The target was an AlpA family phage regulatory protein from Burkholderiaceae.

Target sequence: MEHQTNAVALHRLPYVCQLTGLRKSTIYSMMRNGEFPRPVQIGRRAVAWRQGDLDAWICTRRPAALPAANALGRRLARNGAVSTENQ

Starting antibody Fv, with heavy chain (HC) and light chain (LC) each numbered sequentially: VH: EVQLVESGGALVQPGRSLRLSCAASGFTFSNYDMHWVRQAPGKGLEWVSGINPSGSPTGYADSVKGRFTISRDNAKNSLYLQVNSLRAEDTALYYCVKARPTWGSPERTSVSLEYWGQGTLVTVSS VL: DIVMTQFPLSLPVTPGEPASISCRSSQSLEDEYGTKFLDWYLQKPGQSPQLLIYLDSNRASGVPDRFSGSGSGTDFTLKISRVEAEDVGVYYCMQGLELPTFGQGTRLEIK

Predicted complex (target, then binder):
């Protein structure tokens, strides 16, 4: 049996937390700031997220900053370079 | 690097029509809401029209509804504004604008106008 | 349409001093998730507008941290902690809750 992503599926918050690795409070904070898809109403007091919206959001994620090996470089750029010499 | 290059602005008489174009590059055009915003000489900003990634729904300011038609061609990375029945008050610099990312909920998506072109000038004068 | 009103319309500022621009909407710009649909744009002389602040308090990419936005309901404020010469231009607030509408603009000038 092949497993395919179901773009029309709706997911409640526990699945969305599991899928993204984000906690509930982070998801709601991100929605408030326009950084996460908004859910659709599926009942009077129930919301769910479309799989297609979650997929689109995942496609806009950028690679994480490199681990601790780059921490000094970022610290030096923040502390020593306030100029716009090169972005 | 995001680039938006408008064209098609001209000096025309009232009642005439123009087609404004915007060539987009540096991003996946088909994933983003696109907008037109105009600025009359020496005046403030006025949102004109918007269009979602699939080409509908569309939105129009009351001042242009029924006269202007926004469209897009995702295969050509191009945005268009057909401007009909032009009036003196349509004289403005017309900006092509890319919205911030939205994720498939058009009835509830925010409009934040992230990148702007340089504009194309439409002058309507007798 | 939601009417956006800015104060002041003209703002002369001494370099290095703070500046504050107010924007008031004819109805609340908050939704049920606490999102505040108020953006700030800057148009420097001879340039296209640029996004400064989106959704009340989020700085756009490349915007210095001396710019900050805050507000709630119908009242919103853009603050510049220390004005620099490159901050000269016209500042616009915009609501994105419905079909977008802009304030009339605030011209910031160095005096």
């Amino acid at each position: 049996m092949e497993h395919q992503t179901n773009a029309v599926a709706l997911h409640r918050l526990p699945y969305v937390c599991q899928l993204t690795g984000l906690r509930k409070s982070t998801i709601y904070s991100m929605m408030r700031n326009g950084e996460f898809p908004r859910p659709v109403q599926i009942g009077r007091r129930a919301v769910a997220w479309r799989q297609g919206d979650l997929d689109a959001w995942i496609c806009t994620r950028r690679p994480a900053a490199l681990p601790a090996a780059n921490a000094l470089g970022r610290r030096l750029a923040r502390n020593g370079a306030v100029s716009t010499e090169n972005q | 690097e995001v680039q938006l290059v408008e064209s098609g602005g001209a000096l025309v008489q009232p009642g005439r029509s123009l087609r404004l174009s915007c060539a987009a590059s540096g991003f996946t055009f088909s994933n983003y809401d696109m907008h037109w915003v105009r600025q009359a000489p020496g005046k403030g900003l006025e949102w004109v029209s918007g269009i979602n990634p699939s080409g509908s729904p569309t939105g129009y300011a009351d001042s242009v509804k029924g006269r202007f038609t926004i469209s897009r061609d995702n295969a050509k990375n191009s945005l268009y504004l057909q401007v009909n029945s032009l009036r003196a008050e349509d004289t403005a610099l017309y900006y092509c604008v890319k919205a911030r990312p939205t994720w498939g909920s058009p009835e509830r998506t925010s409009v934040s106008l992230e990148y702007w072109g340089q504009g194309t000038l439409v002058t309507v004068s007798s | 349409d939601i009417v956006m009103t800015q104060f002041p319309l003209s703002l002369p500022v001494t370099p290095g001093e703070p500046a504050s621009i107010s924007c008031r909407s004819s109805q609340s710009l908050e939704d049920e998730y606490g999102t505040k649909f108020l953006d700030w744009y800057l148009q420097k002389p001879g340039q296209s507008p640029q996004l400064l602040i989106y959704l009340d308090s989020n700085r756009a990419s490349g915007v210095p941290d001396r710019f900050s936005g805050s507000g709630s309901g119908t009242d919103f404020t853009l603050k510049i902690s220390r004005v620099e010469a490159e901050d000269v231009g016209v500042y616009y607030c915009m609501q994105g809750l419905e079909l977008p509408t802009f304030g009339q603009g605030t011209r910031l000038e160095i005096k």

All structures and binding effects here were predicted from computer models, not measured.

In the first trial, the variant with HC R100L and LC D31T, G34Y and N58L lost to the starting design on predicted affinity. HC R100 had formed a salt bridge with target E35, and LC D31 another with target R38, while LC G34 and N58 only grazed the target. No reliable binding pose emerged, plausibly because both bridging charges were gone. The starting design remained the template, the best design so far and the base for further changes.

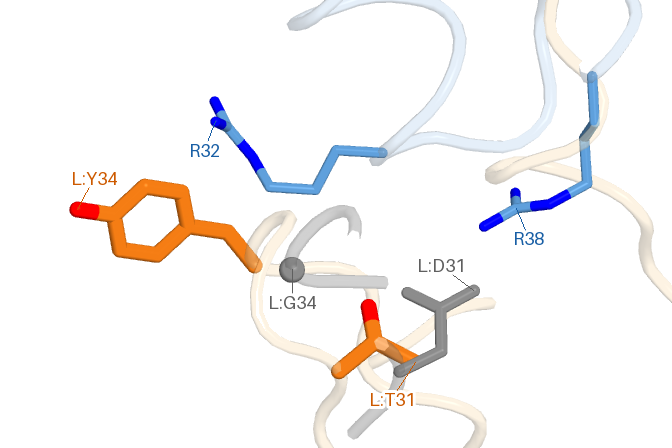
LC D31T and G34Y overlaid on the earlier pose near target R32 and R38, with old side chains gray, new ones orange and target residues blue. The close-ups each come from a single predicted structure, whose polar contacts are dashed; some don't hold up in repeat predictions, and the text doesn't count them.

Once HC G104Q, HC S105T and LC L55D were introduced, the predicted interaction weakened sharply. LC L55 had rested against target N33, HC G104 had brushed target D53, and HC S105 had no lasting contact. The variant could not be placed with confidence. Losing leucine's packing or glycine's flexibility could have been responsible.

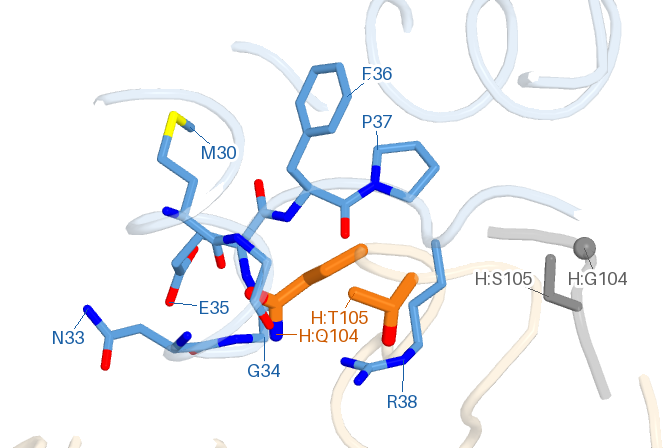
HC G104Q and S105T overlaid on the earlier pose, by target M30, M31 and N33 through R38.

LC Y33K, T35V and L55F rendered the binder far less sticky in the model. LC Y33 had lain against target Y28, M31, R38 and P39, and LC T35 had hydrogen-bonded to target R38 and the backbone of target M31 and R32. The pose became uncertain. Valine lacks threonine's hydroxyl, and lysine would bring positive charge near target R38, so both were suspects.

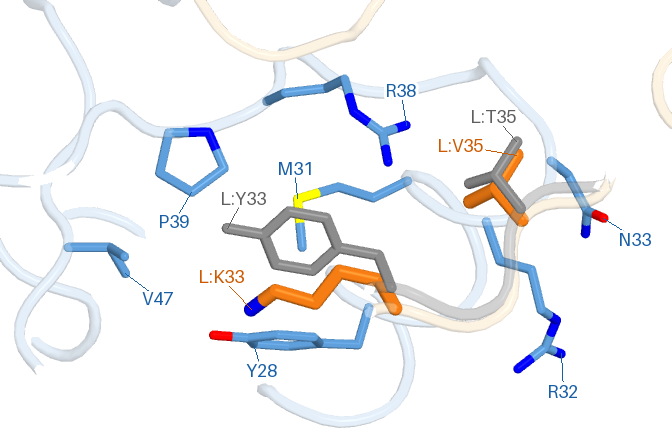
LC Y33K and T35V overlaid on the earlier pose, near target Y28, M31, R32, R38 and P39.

Against the template, the HC R100G and LC Y33F variant lost heavily on predicted affinity. Glycine could not keep the salt bridge to target E35, and phenylalanine retained the ring but dropped its hydroxyl. With no dependable pose, the two effects could not be separated.

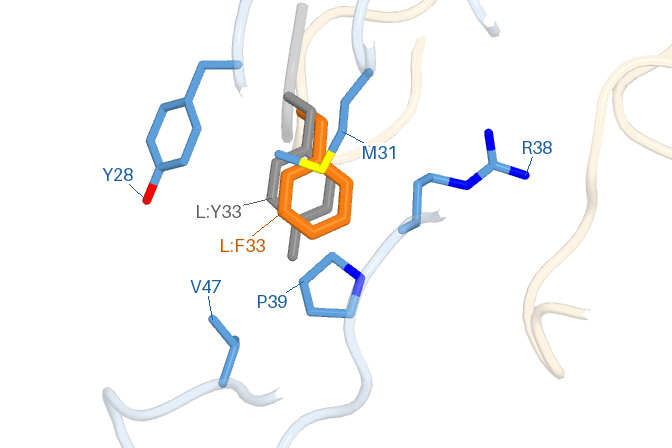
LC Y33F with target Y28, M31, R38, P39 and V47.

With HC R100K, S105Y and R108E plus LC D31N, the modelled interaction became much weaker and the pose unreliable. HC S105 and R108 had held no stable contacts. Lysine preserved the charge facing target E35, though with less reach, whereas asparagine removed the charge facing target R38. Even similar-looking side chains may fail to sustain a salt bridge.

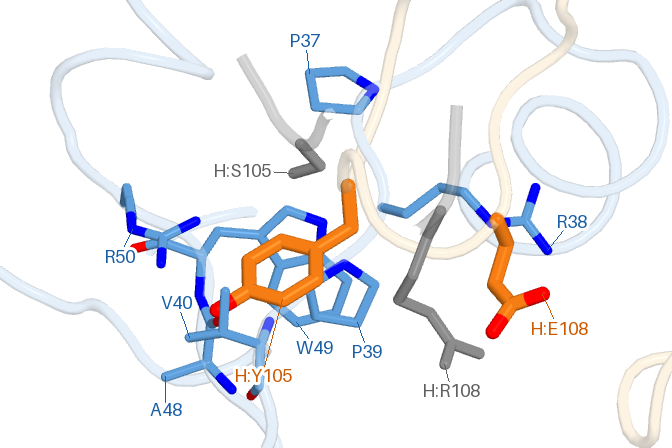
HC S105Y and R108E overlaid on the earlier pose, near target P37 through V40 and A48 through R50.

LC Y54W and L55R left the binder about as sticky as before in the prediction. Framework position LC 54 traded a hydrogen bond to target E35 for packing against it. LC R55 formed a salt bridge with that glutamate, hydrogen-bonded to the backbone of target N33 and leaned on target G34. Elsewhere, HC N31 met target C59, but LC Y33 lost target P39 and HC K98 came near the like-charged target R62. Gains and losses seemed to cancel, and the template stayed.

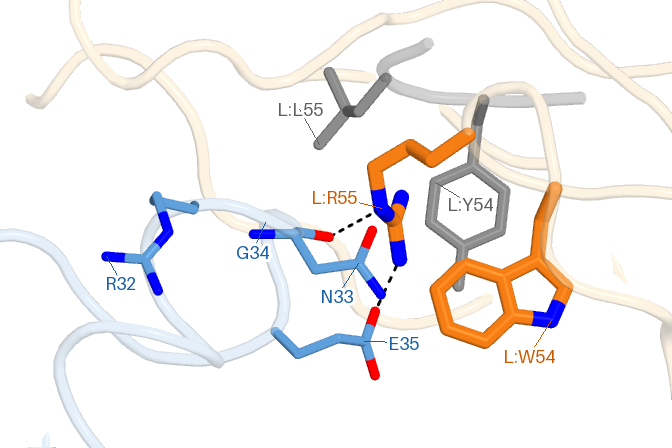
LC L55R and Y54W with target R32, N33, G34 and E35.

The LC T35R, F37L and L55G variant fell far behind the template on predicted affinity. No convincing pose was found. Arginine put a long, positive side chain where a small hydroxyl had sat between target R32 and R38, and glycine removed the packing on target N33. LC F37 had only skimmed target R38.

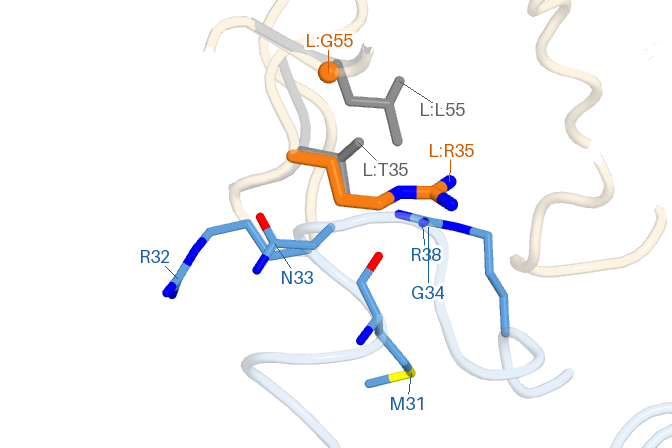
LC T35R and L55G overlaid on the earlier pose, by target M31 through G34 and R38.

After LC Y33R, G34A and T35I went in, the predicted interaction weakened greatly. The new contacts could not be established, but these changes removed both the aromatic ring and the threonine hydroxyl with which CDR-L1 had engaged target M31 and R38.

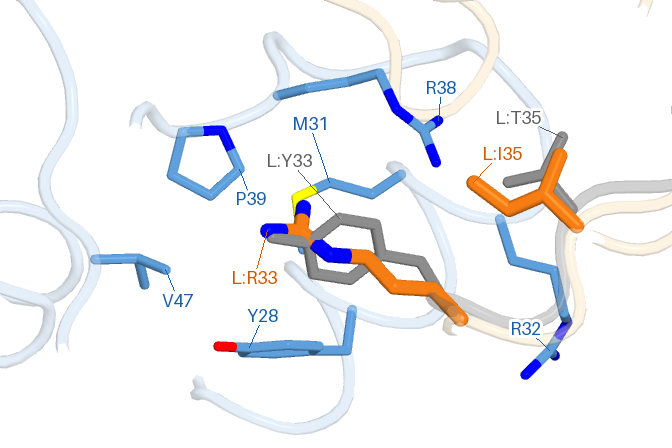
LC Y33R and T35I overlaid on the earlier pose, near target Y28, M31, R32, R38 and P39.

LC Y33G, G34K and L55Y made the binder less sticky in the model, again without a trustworthy pose. Glycine left nothing to cover target M31 and P39, a likely cost, though the bulkier residues facing target R32 and N33 may also have mattered.

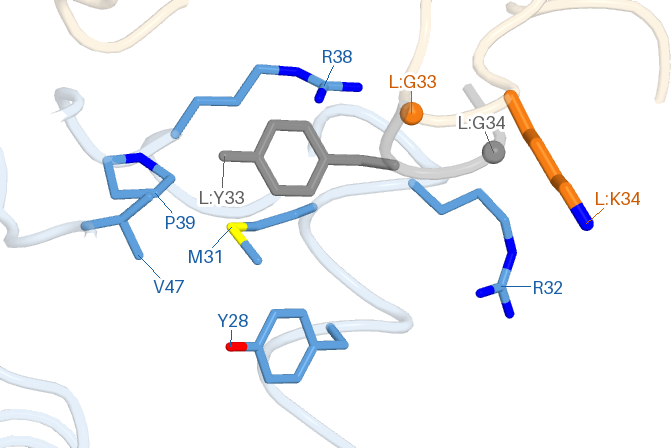
LC Y33G and G34K with target Y28, M31, R32, R38, P39 and V47.

The variant carrying HC T58L, W103F, S105G and E107P roughly tied with the template on predicted affinity. HC W103 had spread over target G34 through P37, A56 and W57 and hydrogen-bonded to target T60. Phenylalanine kept target E35 through P37 and W57, and its backbone hydrogen-bonded to target G34 and R38, suggesting that a smaller ring could serve. HC G105 grazed target R38, HC 58 and 107 stayed uninvolved, and LC Y54 lost its bond to target E35. These changes were not kept.

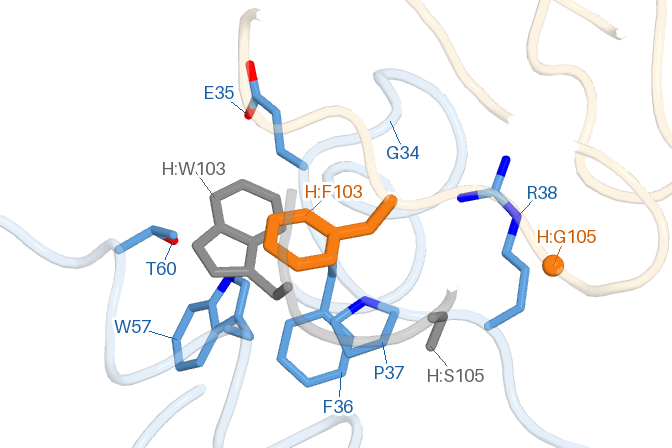
HC W103F and S105G with target G34 through R38, W57 and T60, the old binder overlaid on the new pose.

Once HC Y32D, HC T102F and LC G34R were introduced, the predicted interaction strengthened. HC T102 had made no lasting contact, but phenylalanine packed against target G34 and R38. LC R34 lay along target R32, which glycine had hardly reached, while HC 32 remained uninvolved. The added packing may have outweighed the loss of the LC Y54 hydrogen bond to target E35. This variant became the template.

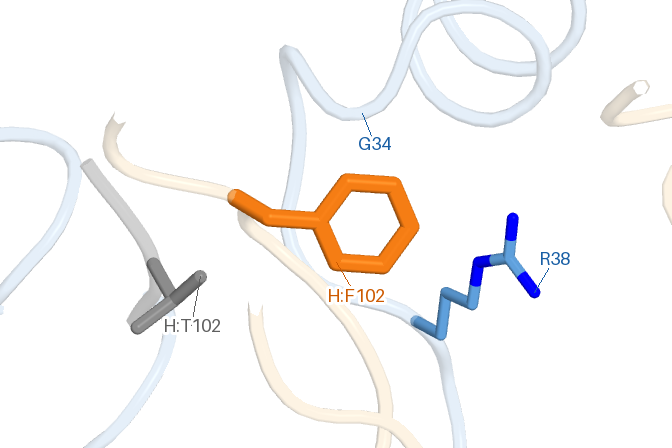
HC T102F with target G34 and R38, the old binder overlaid on the new pose.

HC P101R and S105I with LC E32Q and L97R rendered the binder stickier in the prediction, and the pose shifted. HC 105 went from grazing target R38 to packing on target G34, whose lack of a side chain leaves backbone open to a nonpolar neighbor. HC 101 lost its faint touch on that glycine, and neither LC position made a stable contact. HC R108 also no longer sat near target R38, possibly easing repulsion. All four changes were carried forward.

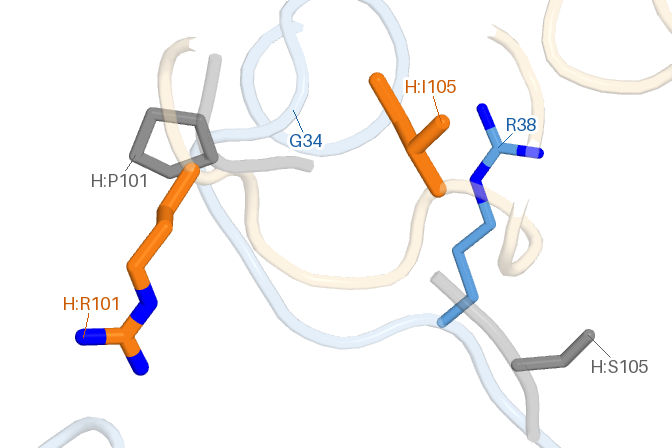
HC P101R and S105I with target G34 and R38.

Against this new template, the HC N31K and T109N variant won on predicted affinity. Neither position touched the target consistently before or after, so the contacts did not explain the gain. Both changes joined the template.

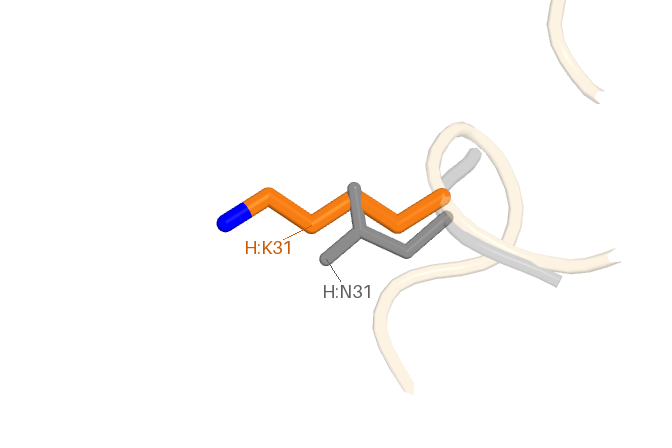
HC N31K, with no target residue close enough to be drawn.

With HC F102L and LC Y33F and F37I, the modelled interaction weakened sharply. Leucine only brushed target G34, where phenylalanine had packed. LC F33 kept the tyrosine's contacts with target M31, R38 and P39, LC 37 had no lasting contact either way, and LC T35 gained a hydrogen bond to the backbone of target M31. Reduced packing may have contributed, but the contacts hardly accounted for so large a drop.

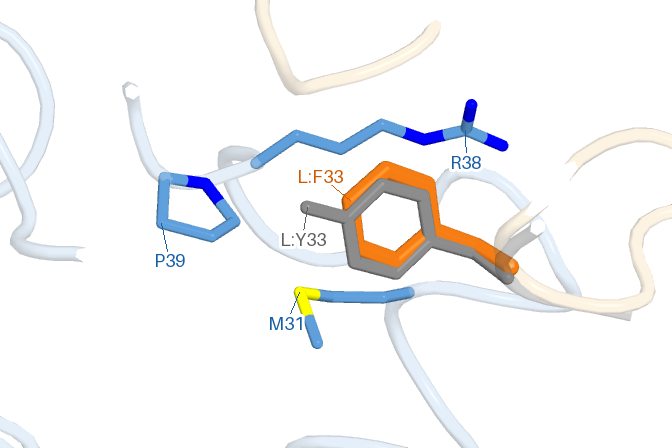
LC Y33F with target M31, R38 and P39.

HC G104T with LC D31E and L55N left the binder much less sticky in the model, with no secure pose. HC G104 had lain just within reach of target F36, P37 and R38, perhaps leaving little room for threonine. The other changes altered the salt-bridge partner of target R38 and the leucine against target N33.

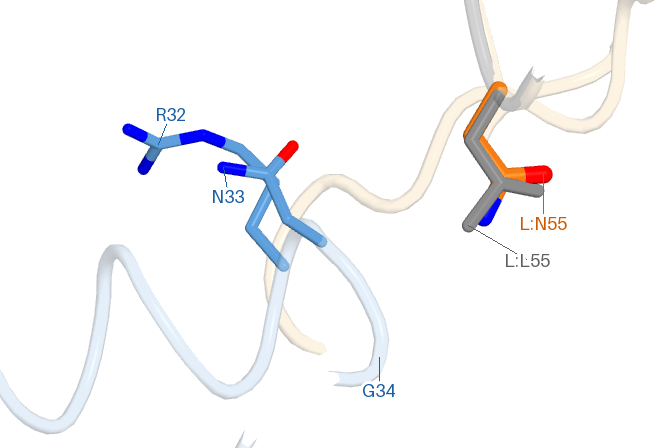
LC L55N overlaid on the earlier pose, by target R32, N33 and G34.

The LC D31E and F37S variant lost heavily to the template on predicted affinity. Glutamate kept the negative charge, yet the salt bridge to target R38 disappeared, suggesting that side-chain length mattered. LC Y33 gained a contact with target Y28. LC 37 made no stable contact before or after, though losing its ring might have unsettled the loop.

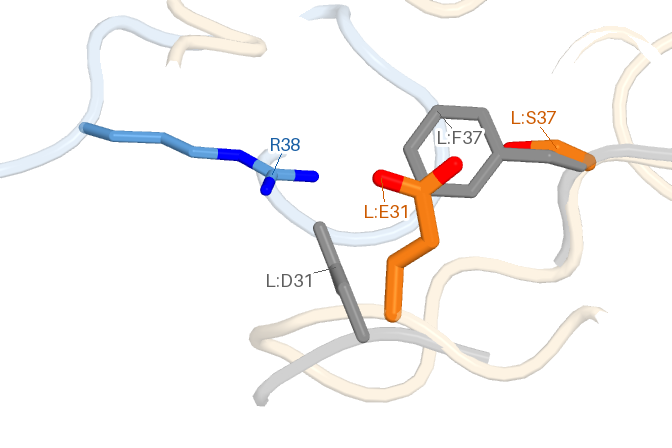
LC D31E and F37S with target R38.

The best design overall came from the thirteenth trial, with a confidently modelled interface and predicted binding far better than at the start. It carried HC N31K, Y32D, P101R, T102F, S105I and T109N, and LC E32Q, G34R and L97R.

Final sequence: VH: EVQLVESGGALVQPGRSLRLSCAASGFTFSKDDMHWVRQAPGKGLEWVSGINPSGSPTGYADSVKGRFTISRDNAKNSLYLQVNSLRAEDTALYYCVKARRFWGIPERNSVSLEYWGQGTLVTVSS VL: DIVMTQFPLSLPVTPGEPASISCRSSQSLEDQYRTKFLDWYLQKPGQSPQLLIYLDSNRASGVPDRFSGSGSGTDFTLKISRVEAEDVGVYYCMQGRELPTFGQGTRLEIK

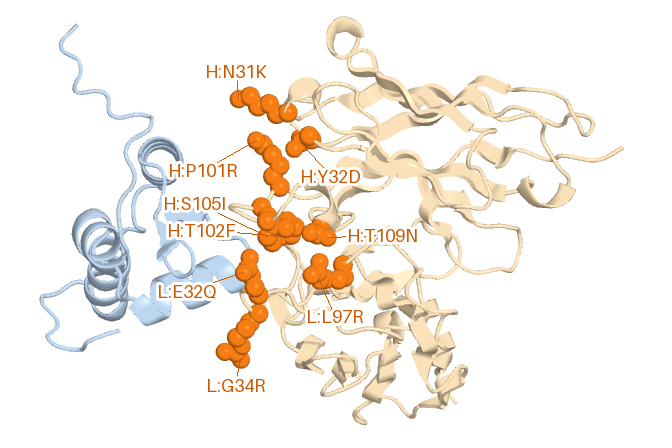
The final complex, with the target pale blue, the binder pale orange and side chains that differ from the start as orange spheres.

The predictions favored a binder that covered target M31 through P39 with CDR-H3 and CDR-L1. In CDR-H3, that meant an aromatic ring at HC 103 across target E35 through P37 and W57, with bulky nonpolar HC F102 and I105 against target G34. In CDR-L1, it meant the short acid LC D31 paired with target R38, LC Y33 over target M31 and P39, LC R34 along target R32, and the small hydroxyl of LC T35 for hydrogen bonding. LC L55 and N58 held target N33, although arginine at LC 55 was tolerated alongside LC Y54W.

The predictions disfavored every variant that replaced LC D31, Y33, T35 or F37, or HC R100 or G104, even conservatively, although the HC R100 salt bridge was absent from the final interface. Because changes always came in groups, these were preferences among combinations. On that evidence, the models favored leaving those positions alone and adding packing beside them.